Researcher: What are we starting from, and how does it sit? The target is the ATP synthase epsilon chain from Alphaproteobacteria: MVEKIKLDLVSPDKVLLSEEFEMVTLPGGEGDYGVMFGHQPMITTLRPGIIETERSGESPLRFYVDGGFAEITNVDCSVLADDAILLSDIEKIEIEQRIKNAEENFNDLNNDIDIALNHTRIEVLKRILTEI

The starting design is a 70-residue minibinder: SDKEKVEKFQLRLLIKAYRIYGIAKKMAKKGKKEYEEIGKAAEKYIKKFTDKNPEEIAKNEGLLPEEEEQ

Predicted starting complex, target first:
């Protein structure tokens, strides 16, 4: 029996996922960050990117997340996301709308960090668009 | 009811967000700058869920870490 970590993935208006997995990959800092049962407690922000799950006998679930944070303990991982969507449920038109909104959002940004994050957001969304 | 179960679960996560907001504010004041961004993320999450002031609610519910004396 493989020990599992519980992933709670939520946004303010819904619970997207509350299940146990062998590993959860989070889009942190300079790269993906793998989380398993017994992980050292930590809190981190999330950059725009992909959360991916791993569980024996199943294809990975993949979620686009944009903004938010995660709290990790030795038994669970809580992701409180500003925006989160399961990739298998999303349609191209919805991704295109998010890209358009992000491109227009440049007009409201006034610092280099937010501008760079918005570029990352667009790059991730465009990559997703080519894969679906 | 099933609706009540979903609302209770979401409330627990909102309470976690308030708690993390309080922790992040305290740690940022102690000079741990990575917590400034964590606090901003928690505040943004909370404001999408409610229009109440996150700092006031966290303080009133005892969700902030205890303040140091003087």
């Amino acid at each position: 029996m493989v020990e599992k970590i519980k992933l709670d993935l939520v946004s303010p208006d819904k619970v997207l996922l509350s299940e146990e997995f062998e590993m959860v990959t989070l889009p942190g800092g300079e790269g993906d960050y793998g989380v398993m049962f017994g992980h050292q407690p930590m809190i981190t922000t999330l950059r725009p990117g992909i959360i991916e799950t791993e569980r024996s006998g199943e294809s990975p679930l993949r979620f686009y997340v944009d903004g938010g944070f995660a709290e990790i303990t030795n038994v669970d991982c809580s992701v409180l996301a500003d925006d989160a969507i399961l990739l298998s449920d999303i349609e191209k038109i919805e991704i295109e709308q998010r890209i358009k909104n992000a491109e227009e959002n440049f007009n409201d940004l006034n610092n280099d960090i937010d501008i760079a994050l918005n570029h990352t957001r667009i790059e991730v969304l465009k990559r997703i668009l080519t894969e679906i | 009811s099933d609706k009540e179960k979903v609302e209770k679960f979401q409330l627990r996560l909102l309470i976690k967000a308030y708690r993390i907001y309080g922790i992040a504010k305290k740690m940022a004041k102690k000079g741990k700058k990575e917590y400034e961004e964590i606090g901003k993320a928690a505040e943004k999450y909370i404001k999408k869920f409610t229009d109440k002031n996150p700092e006031e609610i966290a303080k009133n519910e005892g969700l902030l870490p205890e303040e140091e004396e003087q």

Modeller: Two binder helices lie across the target's strands and neighbouring loops. On the first, F9 and L13 meet target V10, K16 forms a salt bridge with target E71, and I20 touches target I43, F69 and E71. On the second, I38 rests on target I43 through T45, while A41, A42 and Y45 gather around target F69. All structures and outcomes here are predictions, and real binding may differ.

Researcher: What does the binder mutation Y45M do?

Modeller: The calculation is about indifferent, so tyrosine stays. Methionine keeps the contacts with target P12, F69 and L80 and adds A81 and D82, while binder K16 gains a hydrogen bond to target S78. A flexible nonpolar chain apparently can stand in for the ring.

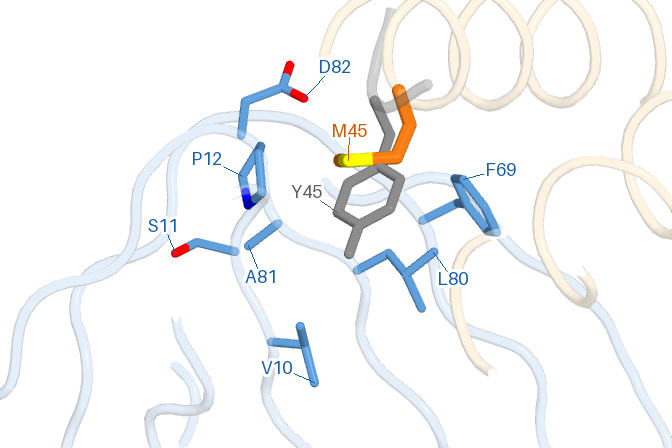
Y45M near target P12, F69 and L80, with the old side chain gray, the new one orange and target residues blue. Each close-up shows one of several predicted models, with close polar atoms joined by dashes; only those that persist from model to model count as bonds in the text.

Researcher: And I20R?

Modeller: It is disfavored, and no reliable pose emerges. Isoleucine covered target I43 and F69 beside E71. Arginine could in principle pair with that glutamate, but a long, charged side chain probably suits the two hydrophobic neighbours poorly.

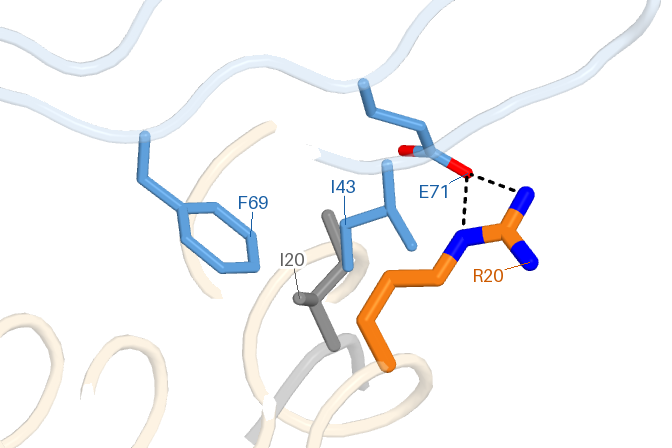
I20R with target I43, F69 and E71.

Researcher: What about I20V?

Modeller: That variant comes out level with the running best, which keeps isoleucine. Valine touches the same three target residues, and binder R19 gains a salt bridge to target E71. A branched hydrophobic residue one carbon smaller seems sufficient.

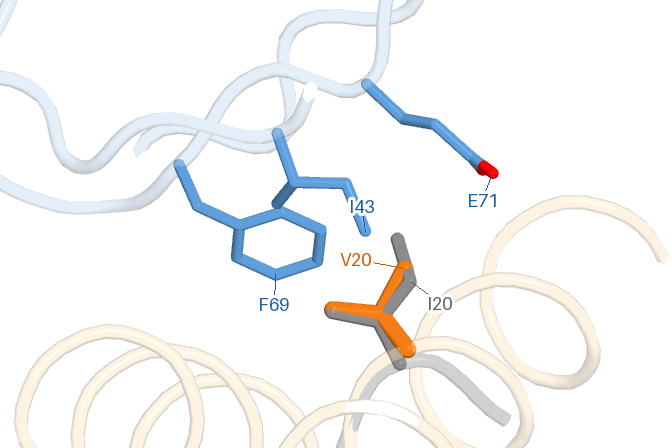
I20V beside target I43, F69 and E71.

Researcher: How does Y45W fare?

Modeller: The calculation favors it, making it the running best. Tryptophan retains target P12, F69 and L80, reaches A81 and hydrogen-bonds to its backbone. The indole offers both a broad nonpolar face and an NH donor, which plausibly suits a hydrophobic patch edged by exposed backbone.

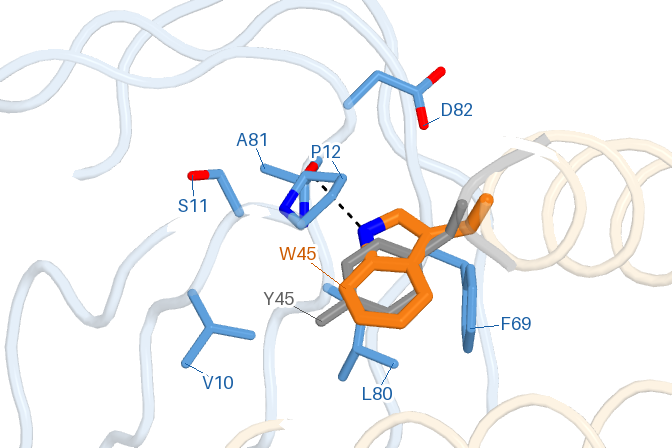
Y45W among target P12, F69, L80 and A81.

Researcher: What happens with I38W?

Modeller: It is strongly disfavored. Isoleucine lay against target I43, T44 and T45, whereas with tryptophan the binder cannot be placed confidently. The rigid double ring may be too bulky against this strand.

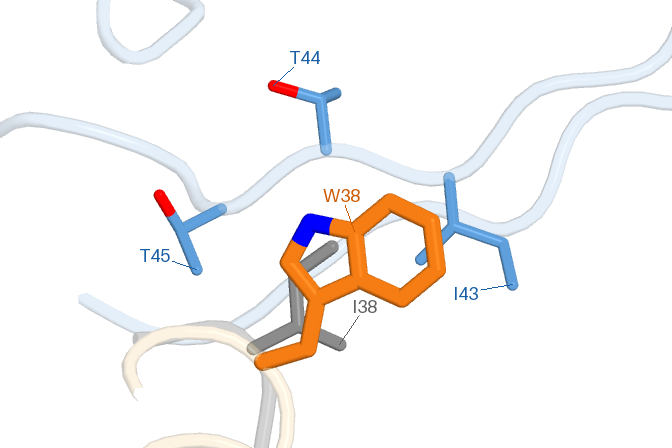
I38W with target I43, T44 and T45.

Researcher: And L13N?

Modeller: This one is favored and carried forward. Leucine touched target V10 and L80; asparagine keeps only V10, and binder K16 gains a hydrogen bond to target S78. An amide may suit the nearby polar residues, but these contacts do not fully explain the gain, since that bond also appeared with Y45M.

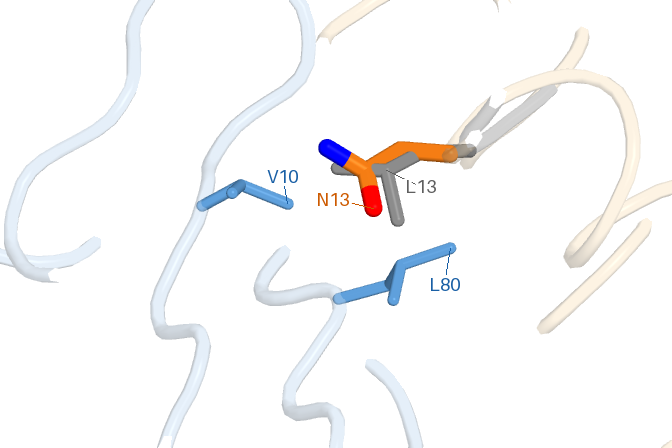
L13N next to target V10 and L80.

Researcher: What does A41L give?

Modeller: A variant the calculation heavily disfavors. Alanine sat against target G68 and F69, and leucine leaves no dependable pose. The helix probably approaches too closely here to accommodate a branched side chain.

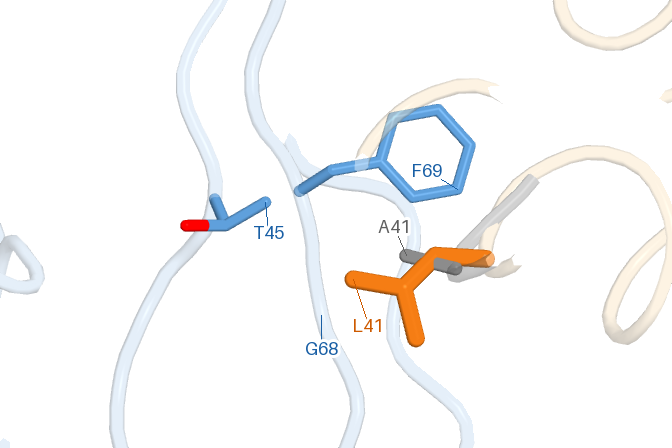
A41L with target T45, G68 and F69.

Researcher: Suppose N13L, K16S, R19K and A42F come together.

Modeller: The combination is strongly disfavored, and its placement is uncertain. Previously, binder N13 touched target V10, K16 bonded to target S78, R19 paired with target E71, and A42 met target F69. Lost polar contacts or crowding by phenylalanine could be responsible, but the mutations cannot be separated.

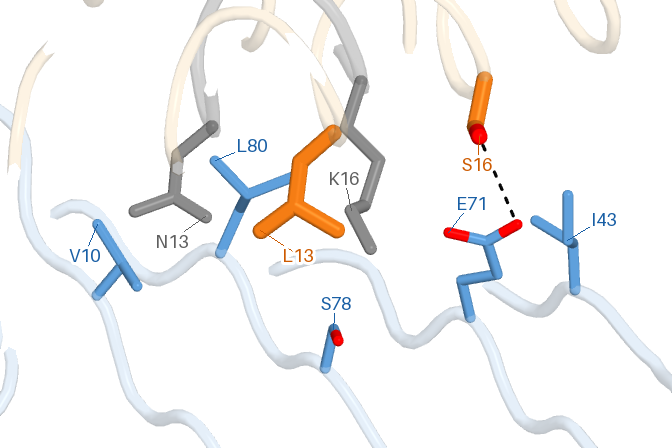
N13L and K16S with target V10, E71, S78 and L80.

Researcher: What about W45Y on the running best?

Modeller: The reversal is disfavored, so tryptophan stays. Tyrosine holds target P12, F69 and L80 but gives up V10, S11 and A81, including the backbone hydrogen bond. Tryptophan is thus preferred with either leucine or asparagine at binder position 13.

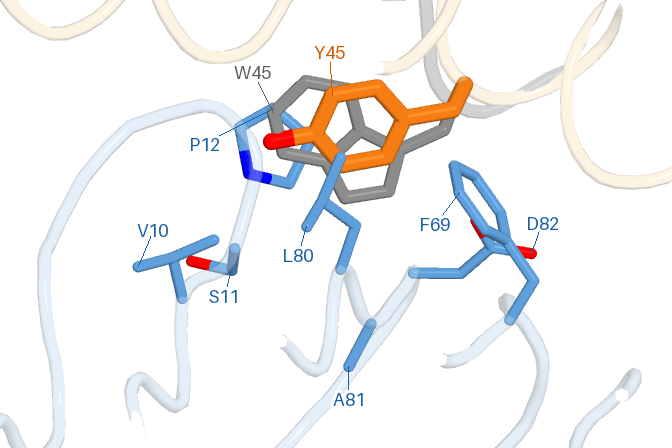
W45Y among target V10, S11, P12, F69, L80 and A81.

Researcher: How about F9W, I20L, A42M and F49W?

Modeller: The calculation disfavors that set by a wide margin and finds no convincing pose. Binder F9 had touched target D8, V10 and V15, I20 and A42 shared target F69, and F49 rested on target P12. Three side chains grow and one changes its branching, so crowding is plausible, with no single culprit identifiable.

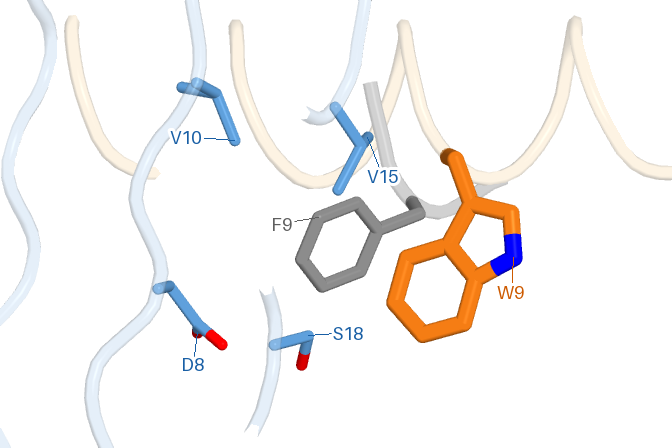
F9W near target D8, V10 and V15, with the variant laid onto the earlier design's pose.

Researcher: And E55K?

Modeller: It is strongly favored and becomes the running best. Neither side chain, on the third helix, makes a lasting target contact. Elsewhere, binder Q10 now touches target V10, and binder K52 reaches target D13. Reversing the charge might help against an acidic target or settle the binder's own fold, but direct contacts do not explain so large an effect.

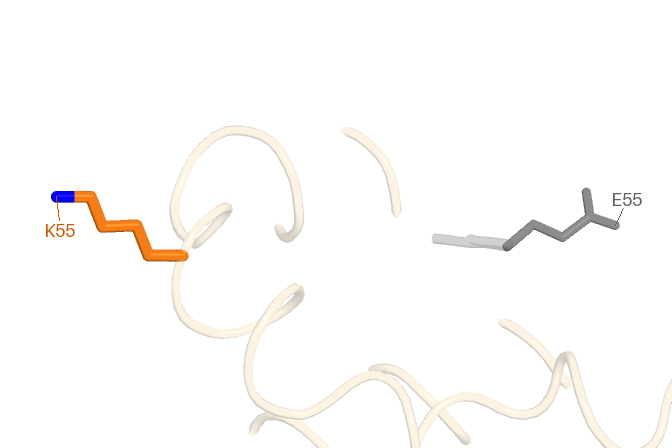
E55K, with the old binder laid onto the new pose and no target residue close enough to draw.

Researcher: What does E67S do?

Modeller: The calculation disfavors it, and glutamate is kept. This loop position has no stable contact with the target either way. Binder F9 replaces Q10 against target V10, and Q10 bonds to the backbone of target P12. Those distant shifts offer no clear explanation.

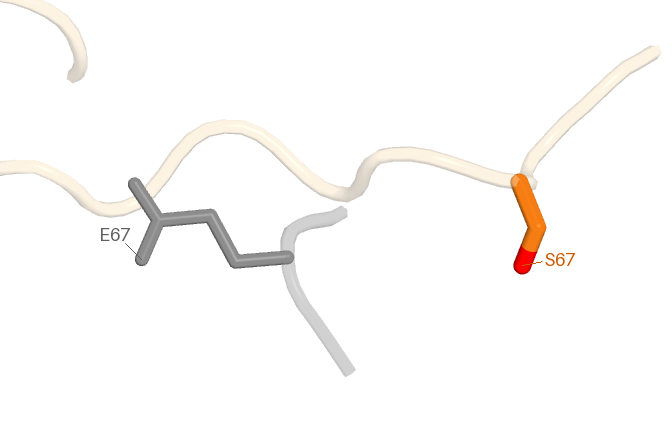
E67S, with the old binder laid onto the new pose and no target residue within drawing range.

Researcher: What of F9I, Q10R, E37Q and A41S together?

Modeller: They are favored, and all four enter the running best. Binder I9 keeps target V15 but loses D8. Binder R10 also keeps V15, leaves target V10, and trades glutamine's bond to the target S11 backbone for backbone bonds at P12 and D13. Binder Q37 only grazes target T45, as glutamate did, while S41 stays on target F69 and bonds to the G68 backbone.

Binder R12 also gains a salt bridge to target D8 and a hydrogen bond to S18, despite nearing the positive K6. The richer polar network may help, though no single mutation can take the credit.

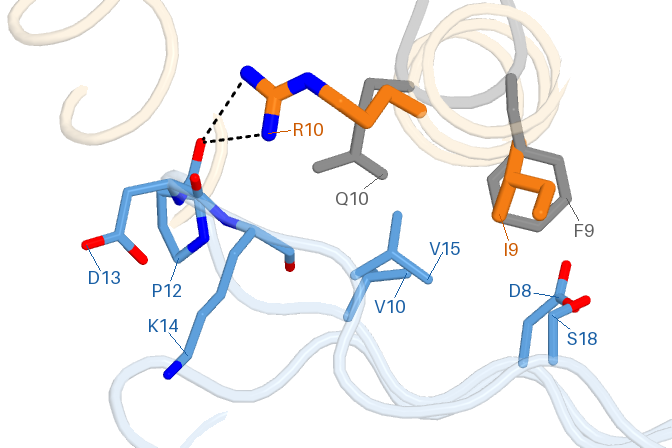
Q10R and F9I with target D8, V10, P12, D13 and V15.

Researcher: And E67S in this background?

Modeller: This time it is neither favored nor disfavored, and is not adopted. Again neither residue holds onto the target, so the earlier penalty does not look like a general need for glutamate.

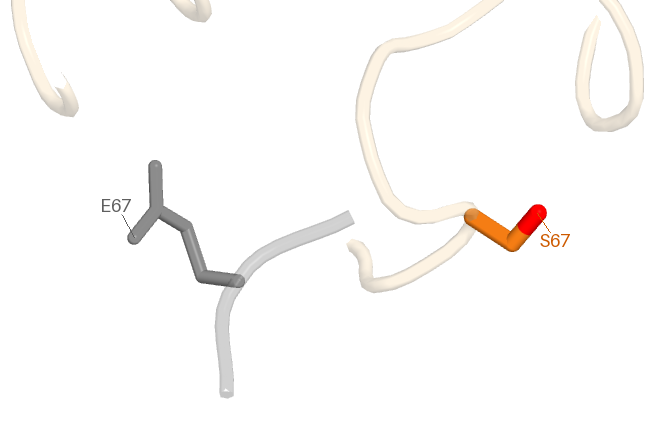
E67S, with the old binder overlaid on the new pose and no target residue near enough to show.

Researcher: How does I9K come out?

Modeller: Disfavored by the calculation. Isoleucine lay on target V15, while lysine merely brushes target S18. Binder R10 loses its bond to the target D13 backbone and binder R12 its bridge to target D8, although binder I38 gains target T44. A hydrophobic contact here may steady the neighbouring arginines.

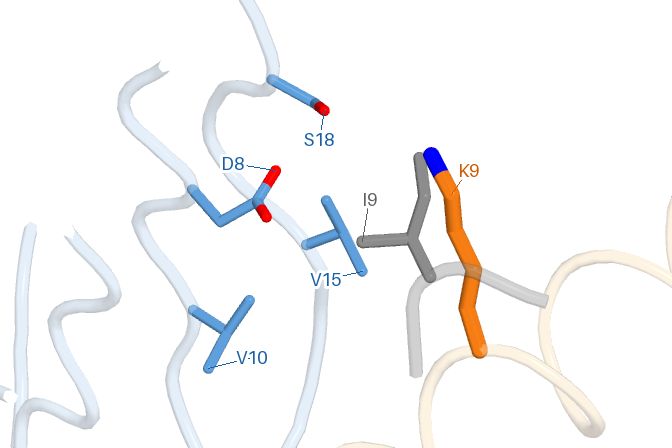
I9K near target D8, V10, V15 and S18.

Researcher: What about S41A?

Modeller: The calculation sees little difference, so serine remains. Alanine still touches target F69 but cannot make serine's bond to the target G68 backbone. Given the leucine result, small size seems to matter more than that bond.

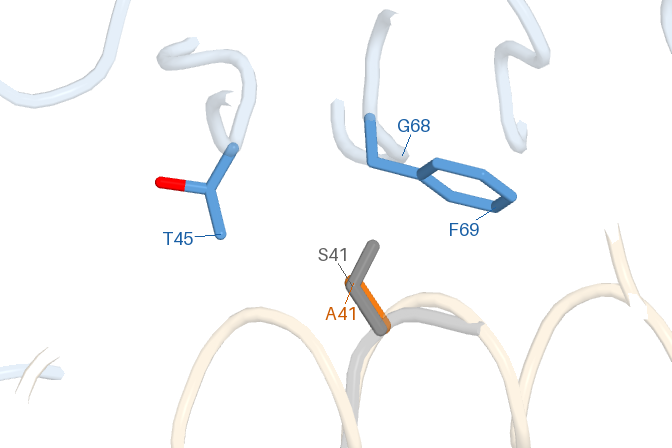
S41A beside target T45, G68 and F69.

Researcher: And E68L?

Modeller: It makes no appreciable difference and is not kept. Neither residue in this loop engages the target steadily. Evidently, removing a negative charge does not help everywhere.

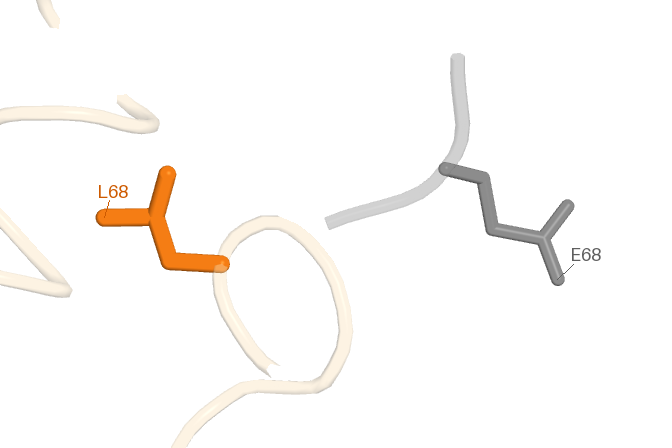
E68L, with the old binder laid onto the new pose and no target residue close enough to draw.

Researcher: What follows from A17V, R19H, A42Y and F49Y?

Modeller: The variant is sharply disfavored, without a trustworthy pose. Binder A17 had skimmed target F69 and L80, R19 bridged to target E71, A42 touched F69, and F49 met target P12. Enlarging both alanines could crowd F69, and histidine would likely weaken the bridge. Every set that enlarges A42 has lost its pose, but none isolates that change.

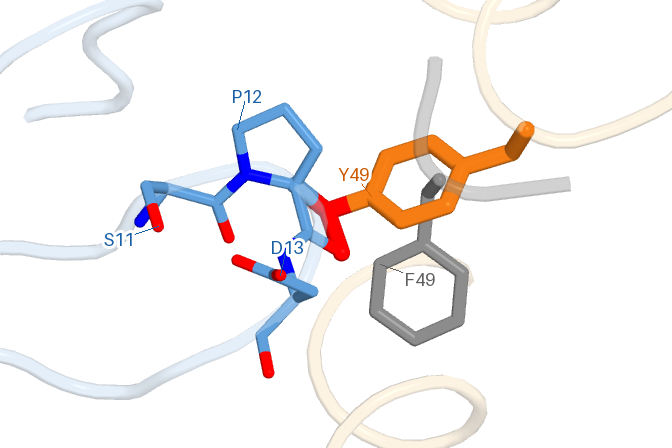
F49Y with target S11, P12 and D13.

Researcher: And I9M, K16Q, R19Q and I38A?

Modeller: The calculation strongly disfavors them. Binder M9 keeps target V15 and Q16 still bonds to target S78, but both salt bridges to target E71 vanish. Binder A38 trades packing on target I43 and T45 for a backbone hydrogen bond to T45. Binder R10 and R12 lose hydrogen bonds too.

Binder I23 and Y35 reach target I43, and K48 pairs with target D82, evidently without compensating. Losing the charge pairs at E71 is a plausible cause, though it is not tested alone.

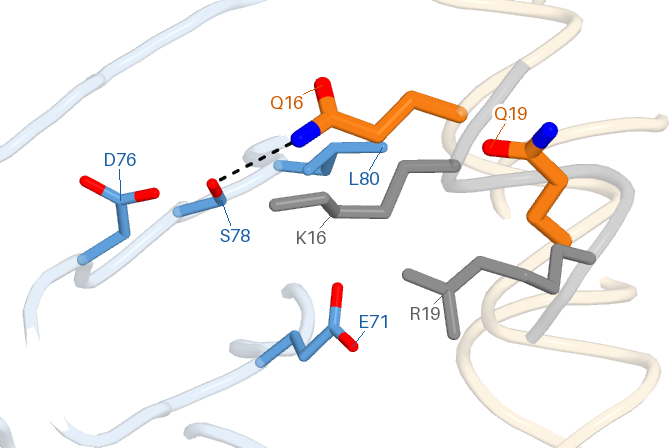
K16Q and R19Q with target E71, D76, S78 and L80.

Researcher: Which design is best overall?

Modeller: The one carrying F9I, Q10R, L13N, E37Q, A41S, Y45W and E55K. It is strongly favored over the start, with a confidently predicted interface in which binder N13 also hydrogen-bonds to target D8 and S78. Its sequence is: SDKEKVEKIRLRNLIKAYRIYGIAKKMAKKGKKEYEQIGKSAEKWIKKFTDKNPKEIAKNEGLLPEEEEQ

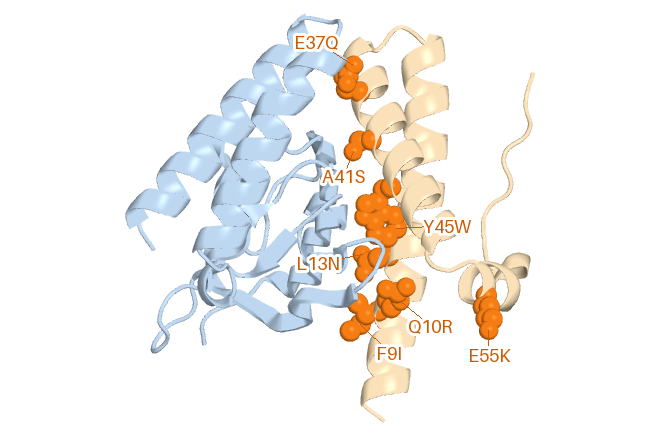
The whole final complex, target pale blue and binder pale orange, with side chains that differ from the start as orange spheres.

Researcher: So what does this target want from a binder?

Modeller: The predictions favor a close hydrophobic fit around target F69. That means tryptophan at binder position 45, spanning target P12 and L80 and bonding to the A81 backbone, with isoleucine or valine at binder 20, isoleucine at 38, and alanine or serine at 41. Alanine at binder 42 and phenylalanine at 49 are sensible to retain, though neither is tested alone.

Around that core, they favor a hydrophobic residue at binder 9 against target V15, and asparagine over leucine at binder 13. In the best model, binder R10 bonds to the target's P12 and D13 backbone, and positive side chains meet target acids: R12 with D8, K16 and R19 with E71, K44 with D82, and K52 with D13. Lysine at binder 55 is favored without direct contact. The changes to avoid are added bulk at binder 38 or 41, positive charge at 9 or 20, and probably enlarging 42 or neutralizing the partners of target E71.